# Mutating a nanobody against a bacterial 2'-5' RNA ligase

Target, bacterial 2'-5' RNA ligase: MNQKGRIHQYEVWAQLLLAEHCQKQIADFFVNDLGIHRDHVARRMHLTVYHARRPMPGLVPALENINVVVPAEETRFMVMAPGGENPRKGLDPSKRKVGIRLHKQCAAMPQVLKLRERLLAHETESVLGSRSPSSNKSNAFGARSFQPHLTLLYAGSGIGRDLTGPGKAFREAIDSLTFDRFLIEIAERNQT

Starting nanobody, numbered sequentially along the chain: EVQLVESGGGLVQAGGSLRLSCAASGFKIKKYFTTWYRQAPGKEREWVAAILINGLKAYADSVKGRFTISRDNSKNTVYLQMNSLKPEDTAVYYCNVQSSQIGRGGPAYWGQGTQVTVSS

Predicted starting complex, target first:
């Protein structure tokens, strides 16, 4: 029994996973067309719809078939800021991550939001029982403003901050992104 | 040395069964999210079945009810039991393992594949 006054740290992730053939196409684009070393290309490309670091009683792990298709034309490259750090501090090319965001008006947005709603509705039940949900009570990443995105390049790739050219090349080389699985993953661990 | 080796493929009549094995060496397979993929000639590689670290199992709709994924931690092996095989199940079957810590850049390994051929 680990009830000696300690509380386990929880992590809950809900993610749409990119189909393997799409991942291969994107990795090949960065390596072959842009000359990026493969070690900097993300190894499991995913779109996170929910992340929390607290218990969510009643939530269970899941892996489900889905078919969410996003045309590359409905995406835009973005520089990813380091998580939780002062943006002015430590920003340099060696720490720059690159990702894509889904355009606010993309046709697949309702499907993405519906999957997120499963987690938000469950959060309301776990915190407030069956009382009203509240966007201000979510401690998930993006609780105040949800911007669906994927990390494509880890830090240190050498890509510049001006992503206009790379972004245009991406949309010319890649037709669409297909997400074929929805994963809910729950981890419980002792702090430190 | 890290290695994944698939085995158990072969030629079988429609309606038959095969059991594929994915044997790991150099690491403990129970610490990984394991997925069986397949690739038929001229088609994209597609996922078939997965087993999470916690033992939860999931299947693609095309194989649900016919295929069963399982893990034997004492043998460091993941299995795919394939029953009621159809000609459209003909493919090279691959085992893939990945770290469950999403976004952490953990290792991912592929086996070399094993051929399954289902004759009508």

Every structure here is a computed model of the two proteins together, so the binding outcomes are predictions rather than measurements.

## Trial 1: A58L

The binder's A58, in CDR2, rests against target L63. Replacing it with leucine is expected to hurt badly. The model no longer settles on a binding mode, so no new contacts can be read. Probably the methyl group already fills the space beside L63, leaving no room for leucine.

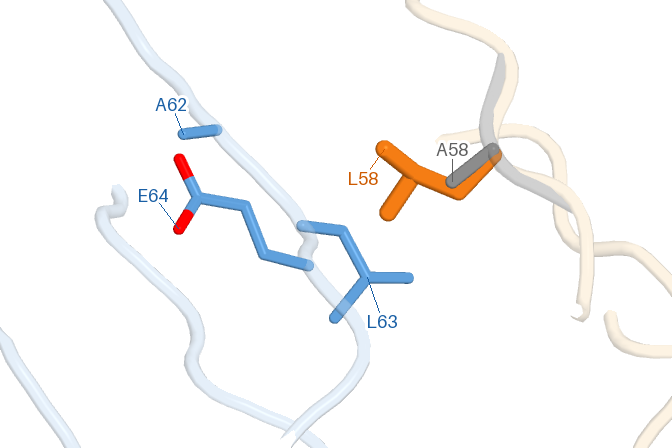
A58L laid onto the parent's pose near target A62, L63 and E64, with the old side chain gray, the new one orange and target residues blue. Each close-up shows one of several predicted models, with close polar atoms joined by dashes; a bond that most other predictions lack is treated as absent in the text.

## Trial 2: L52I/L56W/R104K

In CDR2, L52 lies against target L183 and L56 against target P61 and A62, while R104 in CDR3 has no stable partner. The triple mutant ranks lower than the parent, and its placement is uncertain. Reshaping both leucines may spoil the fit to this hydrophobic surface, though no single mutation can be blamed.

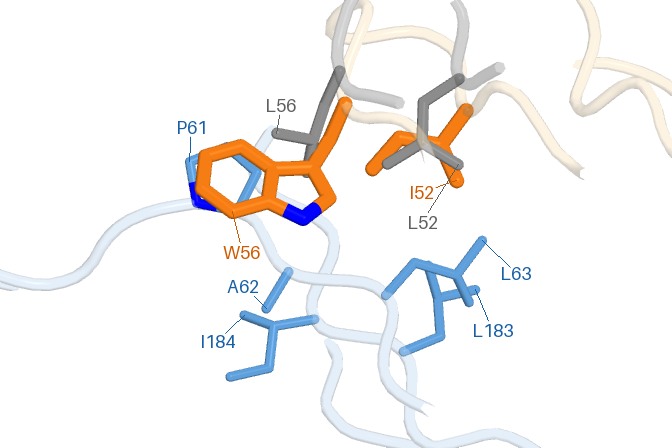
L52I and L56W beside target P61, A62, L63, L183 and I184.

## Trial 3: A58V

This trial puts valine in place of the alanine touching target L63. It ranks far lower, again without a reliable docking arrangement. Valine adds only two methyl groups, which suggests very little clearance at this position.

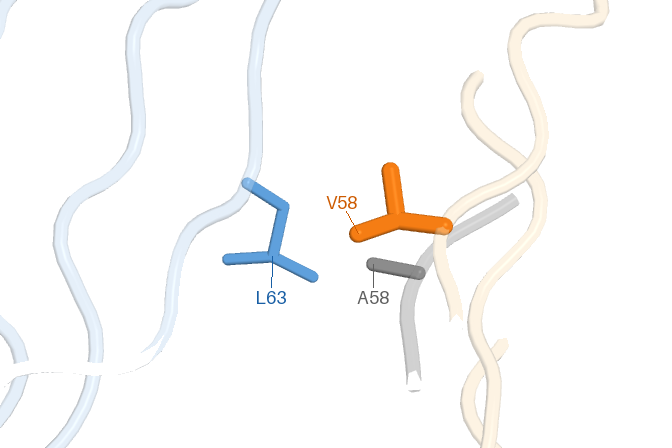
A58V next to target L63.

## Trial 4: S99L

S99, in CDR3, makes no lasting contact with the target. Leucine here is expected to hurt. It finds no partner either, although the binder's I102 now leans on target A187. The contacts don't explain the drop.

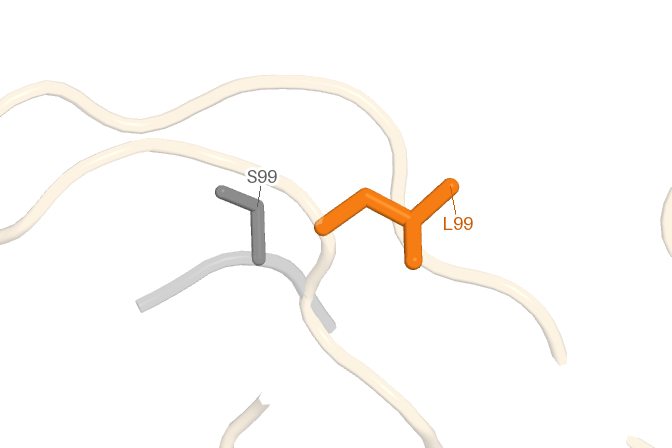
S99L, with no target residue close enough to draw.

## Trial 5: Q98L

The CDR3 residue Q98 sits against target R44, and leucine offers similar bulk without the amide. The variant ranks far below the parent and cannot be placed with confidence. A polar side chain plausibly suits the charged surroundings of R44 better than a purely hydrocarbon one.

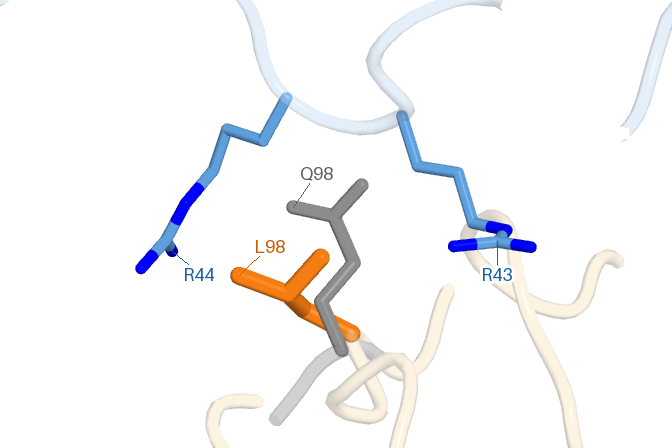
Q98L laid onto the parent's pose, near target R43 and R44.

## Trial 6: Q98L/I102P/R104S

All three mutations fall in CDR3, where Q98 contacts target R44, I102 grazes target Q15, R44 and E185, and R104 has no regular partner. Together they are expected to hurt severely, and the complex is poorly defined. Q98L did as much alone, so we learn only that the other two don't rescue it.

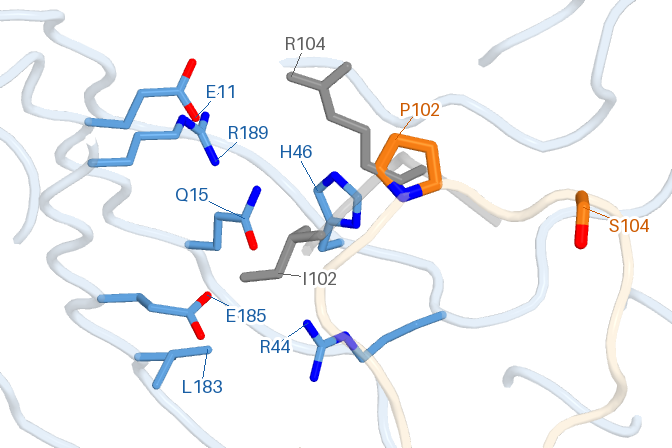
I102P and R104S laid onto the parent's pose, with target residues including Q15, R44, E185 and R189.

## Trial 7: F33I

F33, in CDR1, presses against target R44 and L63. With isoleucine in its place, the design ranks higher and becomes the parent.

I33 itself only brushes target L183 and E185. The gains are in CDR3: Q101 settles against target W13 and makes a backbone hydrogen bond with target E185, while I102 meets target A187. My reading is that removing the ring lets CDR3 lie closer to these strands of the target.

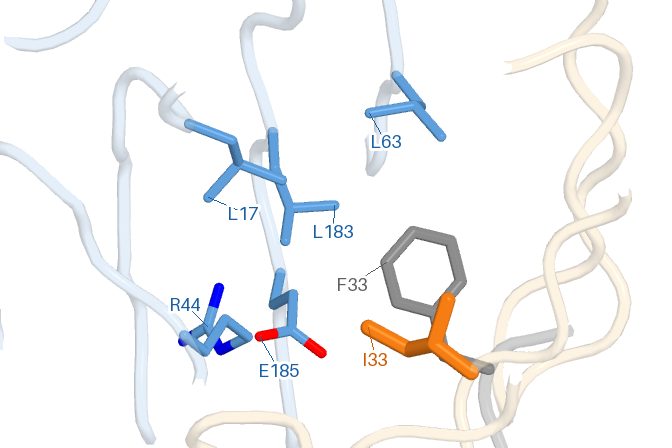
F33I among target L17, R44, L63, L183 and E185.

## Trial 8: P107D

P107, late in CDR3, lightly touches target R43. Aspartate at this position is expected to hurt. Despite its complementary charge, D107 forms no steady contact with that arginine or any other target residue. Q101 gains a hydrogen bond to target R44, but Q98 loses its packing there, so removing the proline may shift the loop.

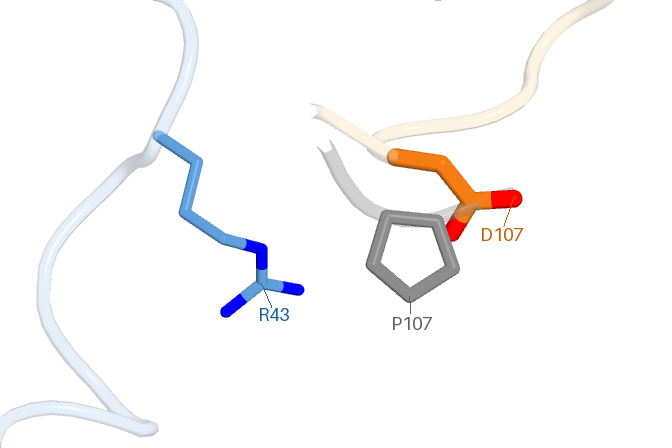
P107D near target R43.

## Trial 9: A58Y

Here the alanine facing target L63 becomes tyrosine. The design ranks far lower, with no dependable pose. Leucine, valine and tyrosine differ in shape and polarity but all exceed alanine in size, making crowding the simplest explanation.

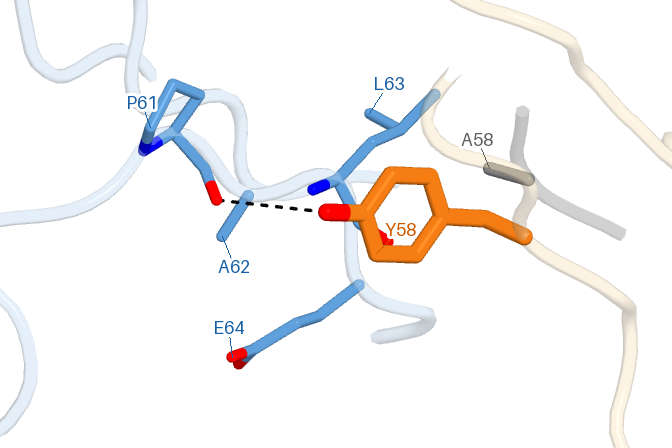
A58Y beside target P61, A62, L63 and E64.

## Trial 10: L56I/S100P/Q101R

In the parent, L56 covers target P61 and A62, and S100 hydrogen-bonds to target E185. Q101 lies against target W13 and Q15 and has a backbone hydrogen bond with E185. The combination is expected to hurt.

I56 keeps only P61, which the binder's N54 now also contacts. P100 rests on E185 without a hydrogen bond, and R101 retains only W13. Losing the polar links to E185 may be the cost, but the mutations are not separated here.

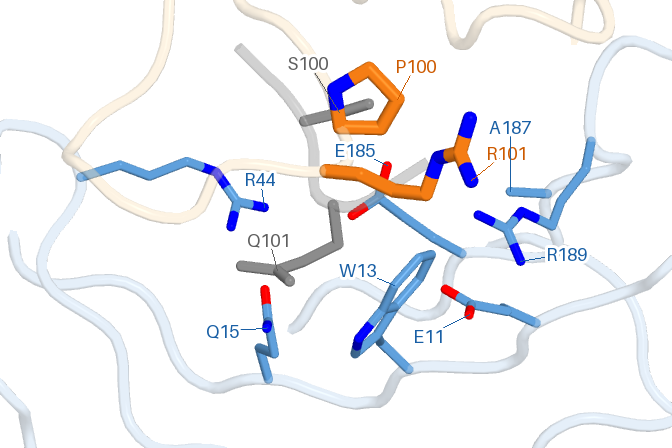
S100P and Q101R with target residues including W13, Q15, R44 and E185.

## Trial 11: N54L

N54, in CDR2, just reaches target P61. Changing it to leucine ranks far below the parent, and the model cannot place the binder reliably. Leucine against proline sounds chemically reasonable, and the parent's light contact does not explain so large a loss.

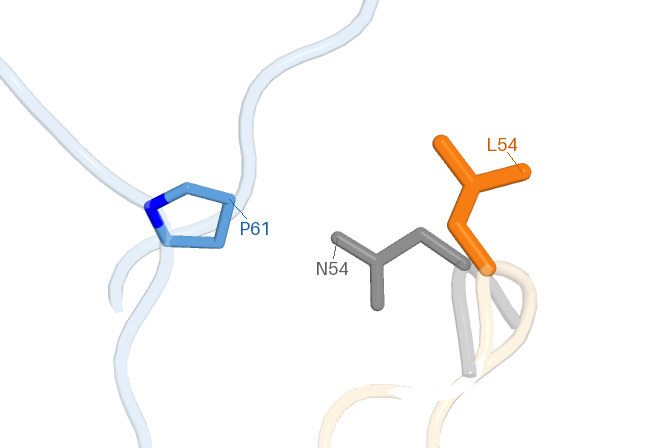
N54L laid onto the parent's pose, near target P61.

## Trial 12: L56I/K57Q/P107D

L56 contacts target P61 and A62, its CDR2 neighbor K57 has no consistent partner, and P107 skims target R43. This set is expected to help, and all three mutations pass into the new parent.

I56 touches P61 but not A62, and N54 closes in on P61. Neither Q57 nor D107 engages the target steadily. The pair does make the binder more negative, which might suit a site rich in arginine. Yet P107D alone ranked lower and K57Q is never tested by itself, so the credit belongs to the combination.

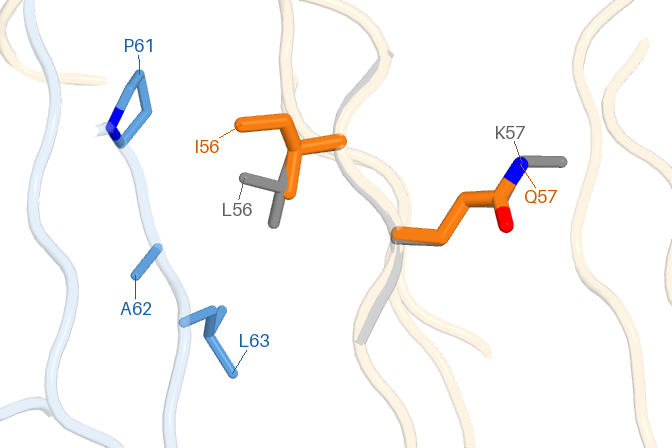
L56I and K57Q near target P61, A62 and L63.

## Trial 13: S100P

This time proline alone replaces S100, the serine hydrogen-bonded to target E185. The ranking is essentially unchanged, and the parent stays. P100 only grazes E185, and S99 loses a backbone hydrogen bond with target R44. These bonds seem dispensable in this background, perhaps because a stiffer loop compensates. That also cautions against blaming S100P for trial 10.

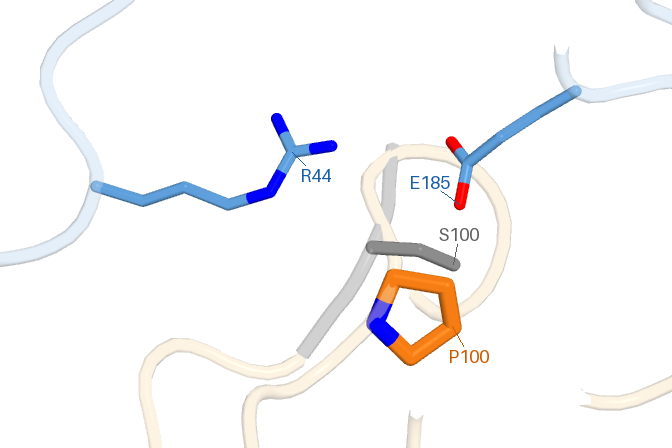
S100P with target R44 and E185.

## Trial 14: N54V

N54, now resting on target P61, becomes valine. This is expected to make little difference, and asparagine is kept. V54 makes the same contact, so the amide appears unnecessary. Leucine's much lower rank may reflect its longer reach, although it was tested in an earlier parent.

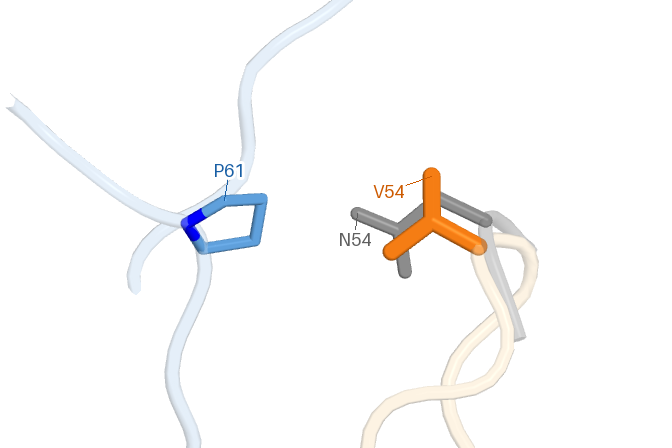
N54V beside target P61.

## Trial 15: L52W

In this parent, L52 nestles among target A62, L63 and L183. Tryptophan is expected to hurt greatly, and no well-defined complex emerges. Leucine bridges hydrophobic side chains from separate strands, and a broad, rigid indole probably cannot fit the same space.

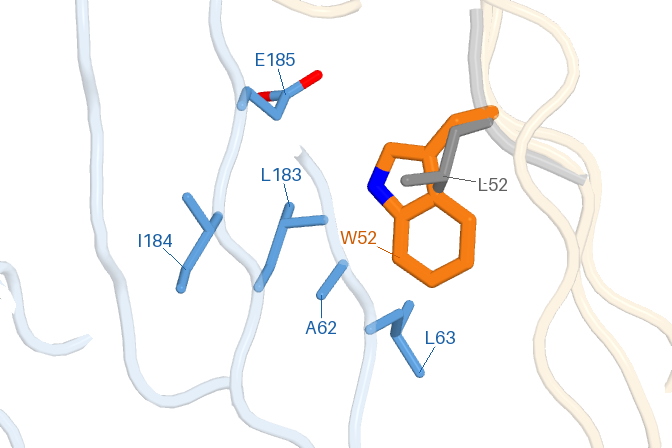
L52W laid onto the parent's pose, among target A62, L63, L183, I184 and E185.

## Trial 16: I33V/R104V/A108S

I33 now sits against target L183. In CDR3, R104 forms a salt bridge with target E11 while lying near the like-charged target R53, and A108 contacts target R43. The triple mutant ranks far lower, and its pose is unresolved. It trims a hydrophobic contact, removes the salt bridge and adds a hydroxyl beside R43; any of these could contribute.

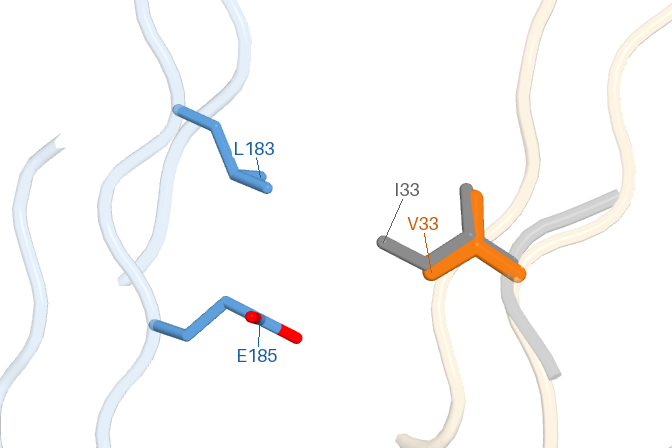
I33V laid onto the parent's pose, near target L183 and E185.

## Trial 17: Y59N

Y59, at the end of CDR2, makes a backbone hydrogen bond with target N65. The asparagine variant ranks higher and takes over as the parent.

N59 preserves that bond, which needs no particular side chain. Nearby, the framework residue D61 gains both packing and a backbone hydrogen bond with N65. The benefit looks indirect, with the smaller residue perhaps letting this stretch of chain settle closer to the target.

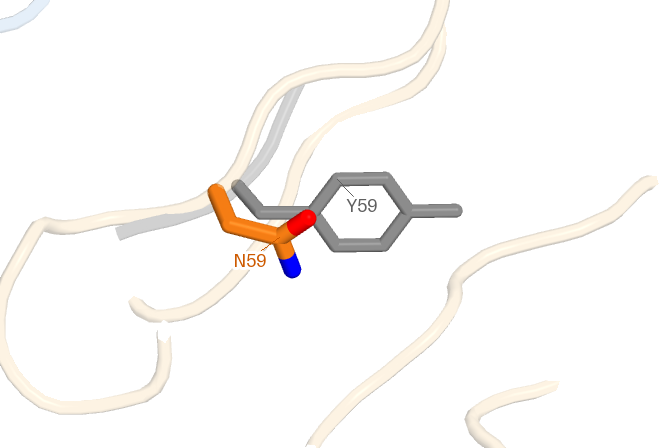
Y59N, with no target residue near enough to be drawn.

## Trial 18: I33Y

Tyrosine replaces the CDR1 isoleucine that contacts target L183. The mutation is expected to hurt, so I33 stays. Y33 makes only glancing contact with target L17, R44, R181 and L183. Meanwhile Q98 loses its hydrogen bond to the backbone of target R43, and S100 loses its bond to target E185. As with the original phenylalanine, a ring here seems to keep CDR3 from seating well.

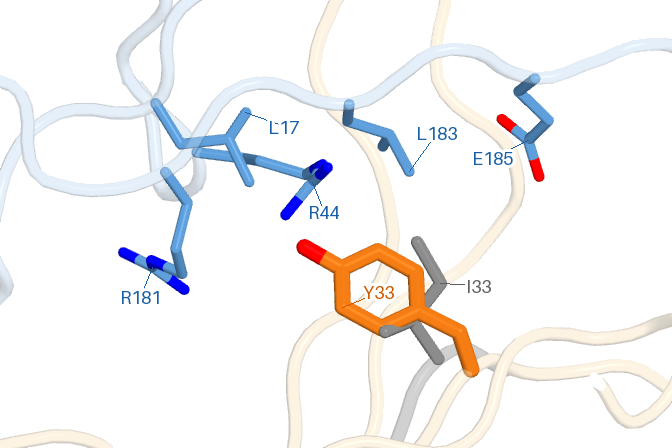
I33Y among target L17, R44, R181, L183 and E185.

## The final design

The best design is the one from trial 17, carrying F33I/L56I/K57Q/Y59N/P107D. It ranks far higher than the starting nanobody, and its interface is predicted with confidence.

Final sequence: EVQLVESGGGLVQAGGSLRLSCAASGFKIKKYITTWYRQAPGKEREWVAAILINGIQANADSVKGRFTISRDNSKNTVYLQMNSLKPEDTAVYYCNVQSSQIGRGGDAYWGQGTQVTVSS

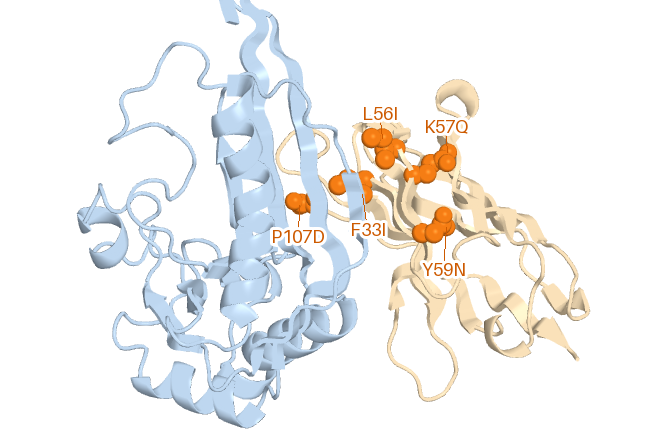
The final complex, with the target pale blue, the binder pale orange and side chains that differ from the start as orange spheres.

## What the predictions favor against this target

The hydrophobic patch around target A62, L63 and L183 favors closely fitted aliphatic side chains: isoleucine at binder position 33, leucine at 52 and alanine at 58. Beside target P61, position 54 takes asparagine or valine about equally well. Target N65 is held by the backbone at 59, where asparagine outranks tyrosine, and by D61.

CDR3 supplies much of the polar contact. Q98 and S99 engage target R43 and R44, while S100, Q101 and I102 run along target W13, E185 and A187. Glutamine is preferred to leucine at 98, whereas 100 tolerates proline. The framework contributes too, with Y37 and W110 on target E20, E44 on target H21, and Y37 and W47 on target R181, though none was mutated.

The predictions argue against enlarging A58, against aromatic rings at 33 or 52, and against leucine at 54, 98 or 99. No trial that introduces an aromatic ring ranks higher, while both single mutations expected to help remove one and improve contacts at other residues. I56, Q57 and D107 are supported only as a set.